# Substitutions in a nanobody against archaeal elongation factor 1-beta

Target, elongation factor 1-beta from Archaea: MEEMMMGKVLMTVKVFPVSTEVSLDQLLEKIKGSLPDGAELHSSEKVPIAFGLSALRVNVLVPEEEKAATQVEKAITSIEDVSEIEVEMVRRT

Starting binder, a 118-residue nanobody (VHH): QWQLVESGGGLVQAGGSLRLSCTASGFISSLFIIGWYRQTAGNEREWVAFITRNGNIDYADSVKGRFTISRDNAKNTVYLQMNSLKPEDTAVYYCATQENFSADEVSWGQGTPVTVSS

Structure prediction before any mutation:
Amino acid sequence: MEEMMMGKVLMTVKVFPVSTEVSLDQLLEKIKGSLPDGAELHSSEKVPIAFGLSALRVNVLVPEEEKAATQVEKAITSIEDVSEIEVEMVRRT
Amino acid sequence: QWQLVESGGGLVQAGGSLRLSCTASGFISSLFIIGWYRQTAGNEREWVAFITRNGNIDYADSVKGRFTISRDNAKNTVYLQMNSLKPEDTAVYYCATQENFSADEVSWGQGTPVTVSS
């Protein structure tokens, strides 16, 4: 995990579930399991939005390379319980 | 800045139906989420129904099976069909939207009163 990486990039993604009935704890586990090699979940929080909905806000550490962020986006949006995502931030750690 | 105008409220007998409309100042197909809240005197606004731009729909438990939300993108209008109305449904109904899900603010209409008599 620490091998040849010059630095890590912190990617903050807001993840909106398909319904209020989606367990955000289970969704978080699905996100963890979907991350490509070299990416890891750093932290998460539940974020309230309108209409009694909550989203997951996840911080993912990714390798500093061009495709890493896109691979994470594709992995998360491919989860059945995910309606849409928004990448809020991409920054060096 | 979003403007929302509700209409269709009024007085109705228990067991009756009403259809509320909410017309938006812009294209509703671009709004992350739009729907309805209601408020009774002395209480906080509570959500009733919503539809997301991806077509996800949900309802508060108290109205499931009786209320139906829909939208007409060509008319920039969201509807709330309220069937089997009960006196407990008496409230001011507000159309509300959040333009994108990262934004902190909700835009509100002026409200349309609904009275359900027993």

The site on the target comprised strand residues K14, F16, I49, A50, L53, S83, E84 and E86, together with loop residues V18 to E21, F51 and G52. It thus offered hydrophobic surface, hydrogen-bonding groups and several carboxylates.

In the starting design, binder residues I33, Y37, W47 and F50 gathered around target F51, while binder F32, T52 and F101 lay against target F16. The binder's CDR2 made polar contacts with target T20, S83 and E84. Numbering is sequential along each chain and follows no antibody scheme.

Every structure and binding effect described here was predicted by computation, not measured. Each candidate was compared with the baseline, the best design up to that point.

## F101->P

Replacing F101 in the binder's CDR3 with proline had a positive predicted effect. The phenylalanine had touched target K14, F16, I85 and E86; proline stayed against F16, and its backbone formed a hydrogen bond to K14. Elsewhere, binder W47 reached target G52, while binder T52 left target F16 and binder Q98 lost its hydrogen bond to target A50.

Proline restricts backbone rotation and may have held the loop in a suitable shape. This candidate became the baseline.

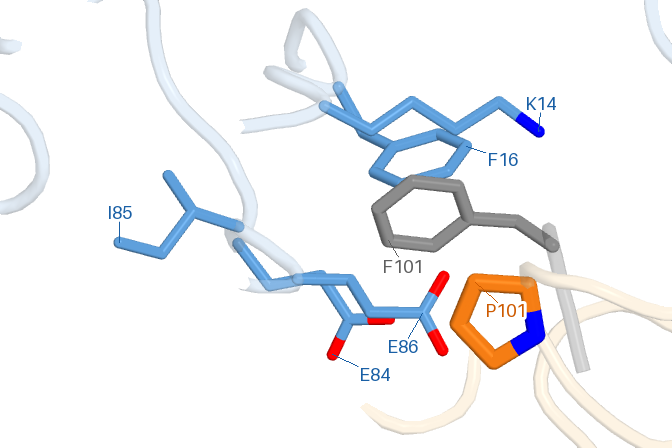
F101->P, with the old side chain in gray, the new one in orange, and target K14, F16, E84, I85 and E86 in blue. In every panel, a dashed line is a polar contact in that particular model; only those that persist from model to model count as bonds in the text.

## I33->W

Tryptophan in place of CDR1 residue I33 was strongly disfavored by the calculation. Isoleucine had rested against target F51. The variant could not be placed reliably on the target, so its contacts are unknown, although the large indole ring may have crowded the space around F51.

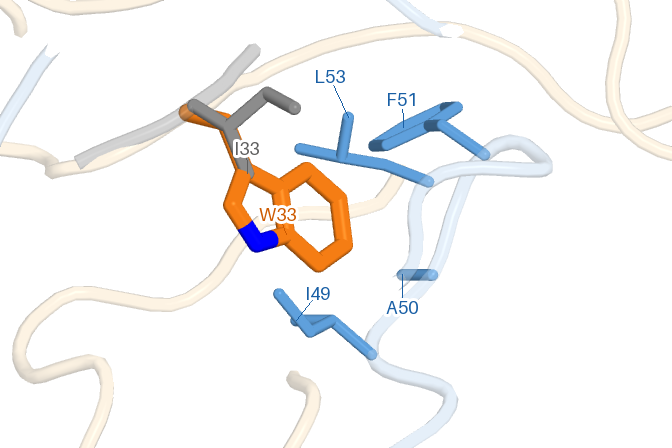
I33->W near target I49, A50, F51 and L53.

## N54->R

With arginine at CDR2 position 54, the design was expected to be a stronger binder. Asparagine had hydrogen-bonded to both the backbone and the side chain of target S83. Arginine kept the backbone bond and extended along target E84, where its positive charge probably suited the acidic surface. R54 joined P101 in the baseline.

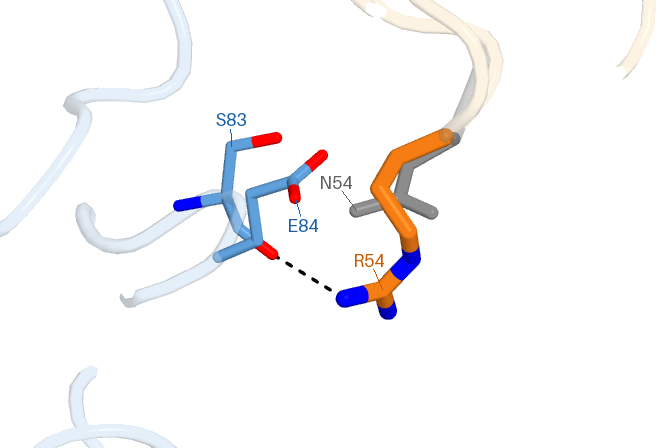
N54->R beside target S83 and E84.

## P101->E

Glutamate at binder position 101 came out behind in the prediction. It preserved proline's backbone hydrogen bond to target K14 and its contacts with F16 and E86, but brought a negative charge close to target E84 and E86. Binder W47 also lost touch with target G52. Repulsion between carboxylates plausibly contributed, and proline was retained.

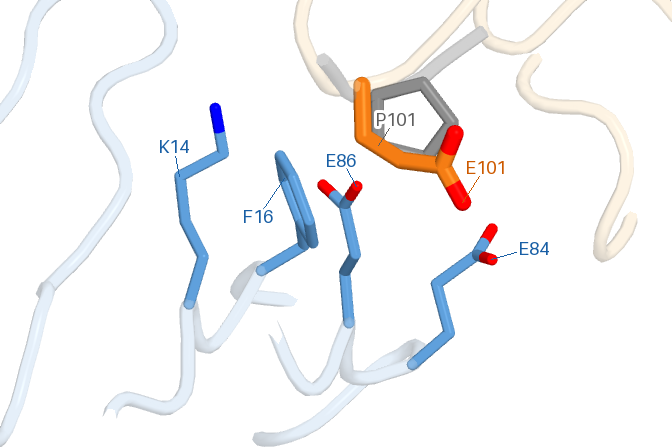
P101->E with target K14, F16, E84 and E86.

## F50->I

Changing CDR2 residue F50 to isoleucine made the design far less likely to bind, by the model. Isoleucine still met target F51 and L53 but no longer reached T20, and a new contact between binder A96 and target F51 did not compensate. A broad aromatic ring probably fitted this surface better than a shorter, branched chain.

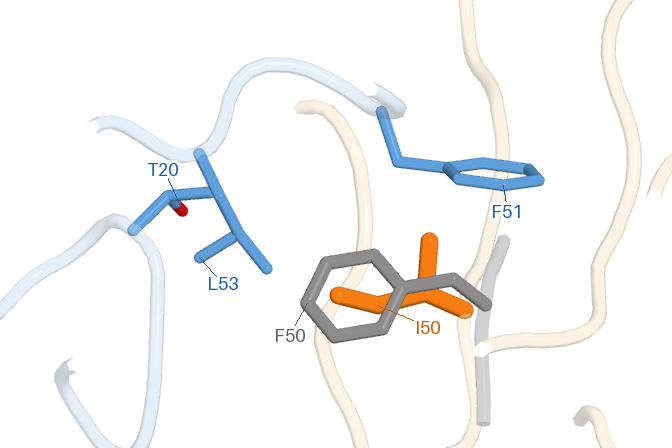
F50->I among target T20, F51 and L53.

## I33->R

The predicted effect of arginine at binder position 33 was strongly negative. Like isoleucine, it touched target F51, but binder F50 parted from target T20 and binder P101 lost its hydrogen bond to target K14. Burying a charge in a nonpolar cluster is generally costly. Together with the tryptophan result, this suggested a position suited to a modestly sized hydrophobic residue.

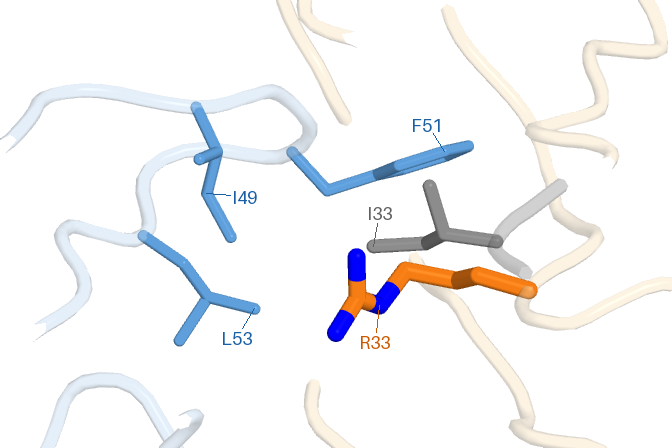
I33->R near target I49, F51 and L53.

## S102->N

Asparagine in place of CDR3 residue S102 left the prediction essentially unchanged. Serine had hydrogen-bonded to target E86 through its backbone. Asparagine also bonded to E86 and leaned against it, while binder F50 lost contact with target L53. One polar arrangement seemed as good as the other, and the baseline kept serine.

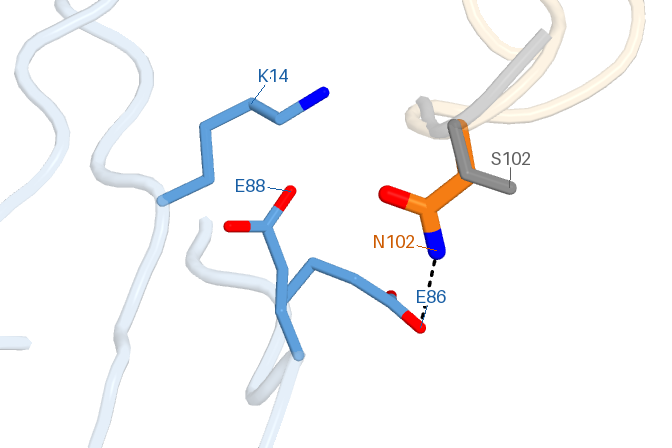
S102->N with target K14, E86 and E88.

## S102->F

The calculation disfavored phenylalanine at binder position 102. The ring found a broad surface on target K14, F16, V47, A55 and R57, binder P101 reached target I49, and binder Q98 regained its bond to target A50.

However, the hydrogen bonds to target E86, K14 and S83 from binder positions 102, 101 and 54, respectively, disappeared, as did the contact of binder W47 with target G52. The added packing apparently did not repay these losses.

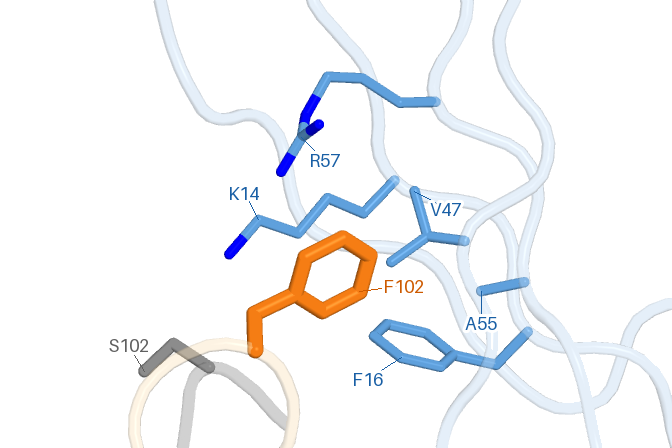
S102->F, with the old binder laid onto the new pose, near target K14, F16, V47, A55 and R57.

## P101->Y

The candidate with tyrosine at position 101 was expected to be a weaker binder. It kept the backbone hydrogen bond to target K14 and the contact with F16, but not the contact with E86. Since glutamate had also kept the K14 bond, that bond alone could not explain proline's advantage; its compact, constrained ring may have mattered.

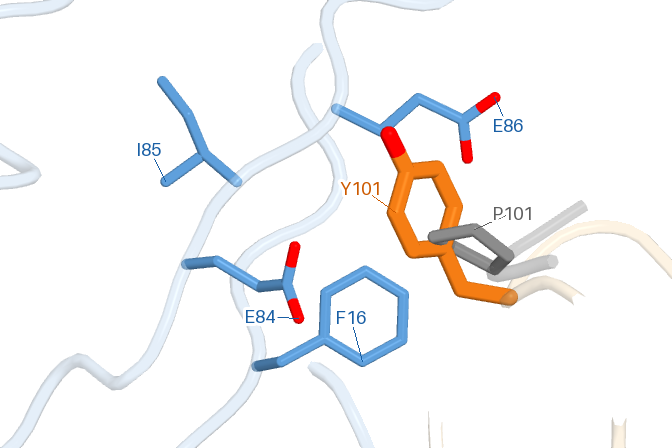
P101->Y beside target F16, E84, I85 and E86.

## F32->V

Shortening CDR1 residue F32 to valine put the design far behind in the prediction. Phenylalanine had spanned target F16, I49 and E84, whereas valine fell short of I49. Binder F50 also lost target T20. New contacts from binder T52 to target S83 and binder R53 to target E84 did not offset this, suggesting that the ring's reach across the strands was important.

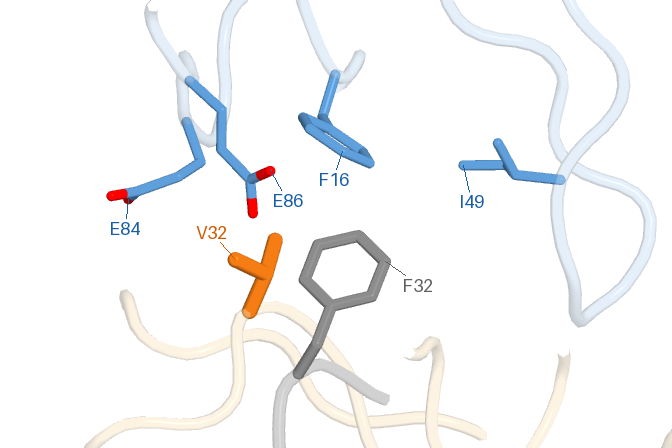
F32->V with target F16, I49, E84 and E86.

## S30->D

Aspartate at CDR1 position 30 was neither favored nor disfavored by the calculation. Neither the old nor the new residue made lasting contact with the target, which probably explains why the added charge was tolerated. The substitution was not carried forward.

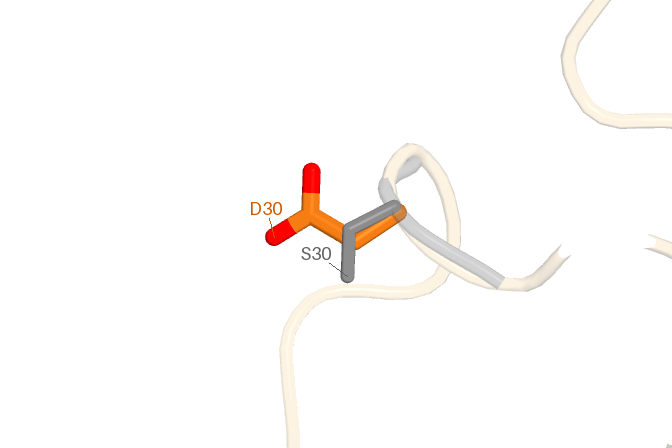
S30->D, with no target residue close enough to be drawn.

## S102->H

With histidine at binder position 102, the design was about as likely to bind as the baseline, by the model. In place of serine's backbone bond, histidine both hydrogen-bonded to and lay against target E86, while binder F50 left target L53. The pattern matched that of asparagine, and serine again stayed.

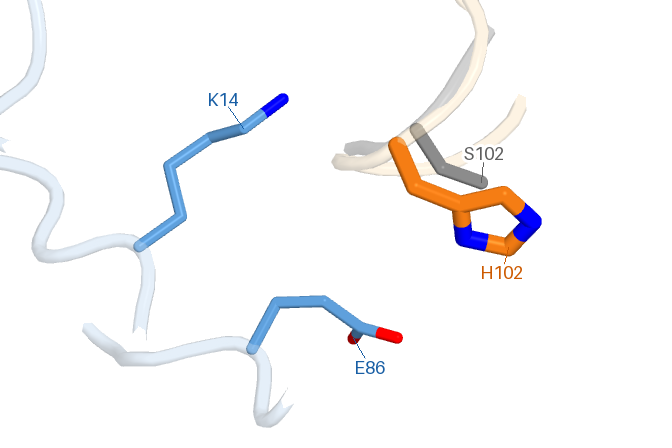
S102->H beside target K14 and E86.

## N56->I

Isoleucine in place of CDR2 residue N56 had a large negative predicted effect. Asparagine had touched target V18 while hydrogen-bonding to target S83; isoleucine, with no polar side-chain atoms, kept only the V18 contact. Target T20 also lost its contact with binder W47 and its backbone hydrogen bond to binder D58. The amide may therefore have helped seat this whole edge of the interface.

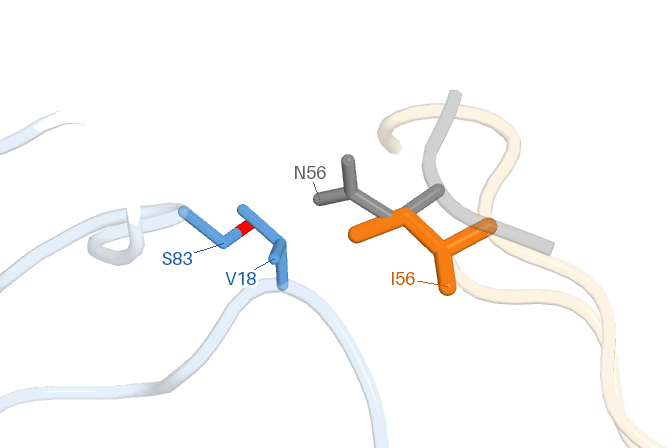
N56->I near target V18 and S83.

## G35->M

Methionine at CDR1 position 35 made binding less likely, by the model. Glycine had only grazed target F51. The new side chain reached target I49, A50 and L53, and the binder shifted: target F51 left binder I33 and W47 and met binder R45. Glycine, having no side chain, seemingly left room that the original arrangement needed.

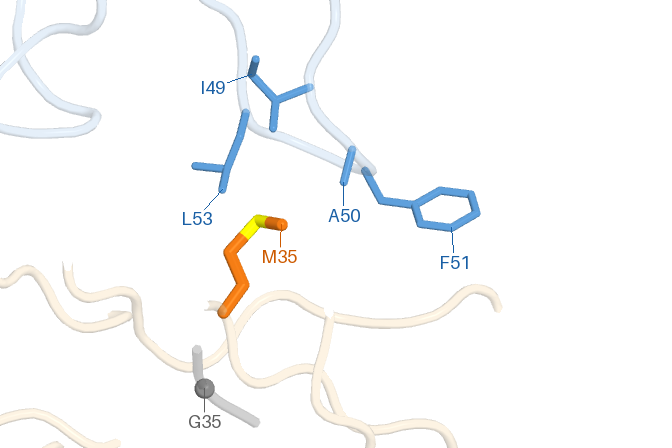
G35->M with target I49, A50, F51 and L53.

## N56->R

Arginine at binder position 56 was expected to give a much weaker binder. It lost asparagine's hydrogen bond to target S83 and merely brushed V18 and S19. Binder R54 gained a salt bridge with target E84 but gave up its own bond to S83, and binder W47 and D58 again lost interactions with target T20. Both replacements of N56 pointed to a need for a short polar side chain.

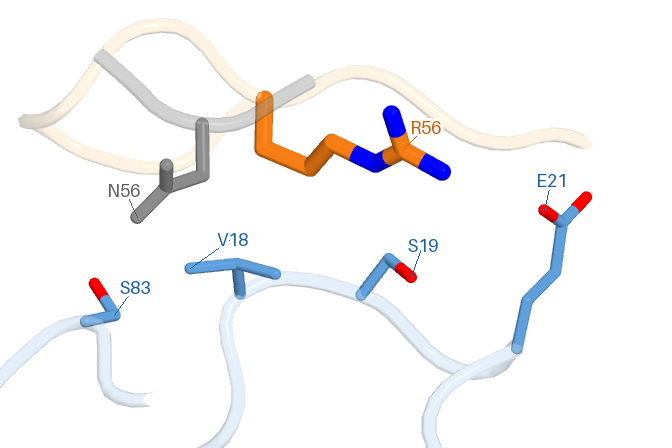
N56->R among target V18, S19, E21 and S83.

## Q98->L

Leucine in place of CDR3 residue Q98 came out ahead in the prediction. In the baseline, glutamine made only glancing contact with target I49 and A50, and leucine touched I49 and F51 just as lightly. Elsewhere, binder A96 settled against target F51 and binder R53 against target E84.

The direct contacts explained little, though a nonpolar residue may have suited these surroundings better than an amide no longer bonded to the target. L98 entered the baseline.

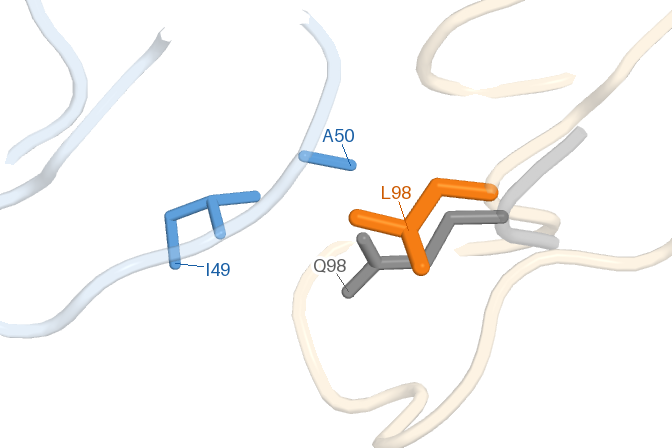
Q98->L beside target I49 and A50.

## T52->N

The predicted effect of exchanging CDR2 residue T52 for asparagine was neutral. Both small polar side chains made only marginal contact with target S83, so there was apparently little to gain or lose. Threonine was kept.

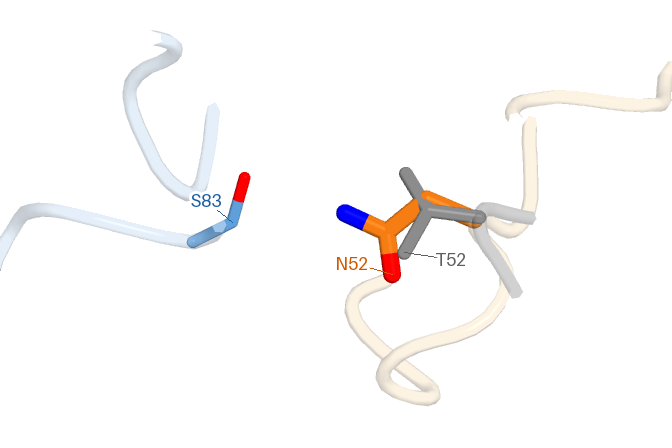
T52->N near target S83.

## G35->M alongside L98

On the baseline containing L98, methionine at binder position 35 was heavily disfavored by the calculation. Where glycine had skimmed target F51, methionine lay against target L53, and the binder shifted again. Target F51 exchanged binder I33 and W47 for R45 and W108. Similar displacement in both backgrounds supported the inference that bulk here obstructed the seating of F51.

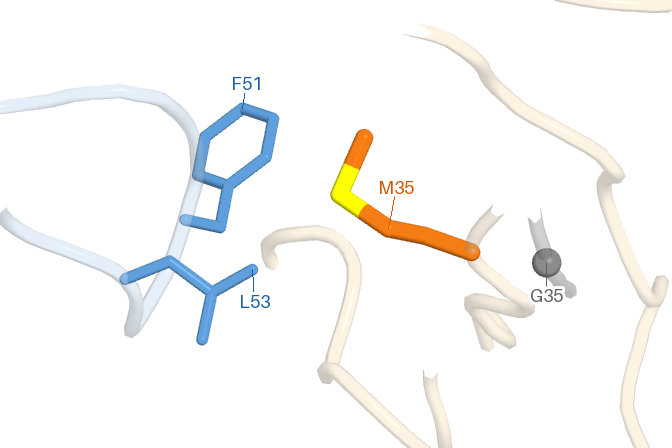
G35->M with target F51 and L53.

## The resulting design and the target's preferences

The best design combined N54->R, Q98->L and F101->P. It was expected to be a far stronger binder than the start, and its interface was predicted with confidence.

Final sequence: QWQLVESGGGLVQAGGSLRLSCTASGFISSLFIIGWYRQTAGNEREWVAFITRRGNIDYADSVKGRFTISRDNAKNTVYLQMNSLKPEDTAVYYCATLENPSADEVSWGQGTPVTVSS

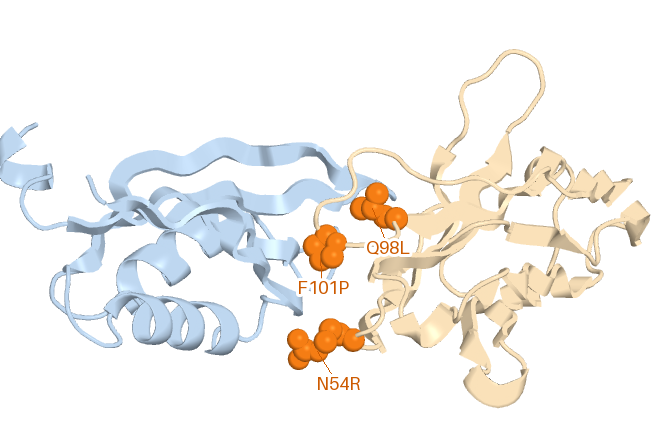
The whole final complex, with the target in pale blue, the binder in pale orange, and side chains that differ from the start as orange spheres.

The predictions favored a close-fitting hydrophobic enclosure for target F51, built from binder I33, Y37, W47, F50 and A96, with Y37 also hydrogen-bonding to the F51 backbone. They preferred a medium aliphatic side chain at binder position 33, an aromatic ring at 50, glycine at 35 and leucine nearby at 98. Over target F16, they favored the full ring of binder F32 and a compact proline at 101, whose backbone bonded to target K14.

At the polar edge, the calculation favored a short amide at binder position 56 to engage target S83, and arginine at 54 beside target E84. Binder R53 and K64 formed salt bridges with target E84 and E21, and binder D58 bonded to target T20, although these positions were never varied. Binder positions 30, 52 and 102 tolerated the polar replacements tried.

The predictions argued against crowding target F51, shrinking binder F32 or F50, placing a carboxylate beside target E84 and E86, and trading established hydrogen bonds for extra hydrophobic contact.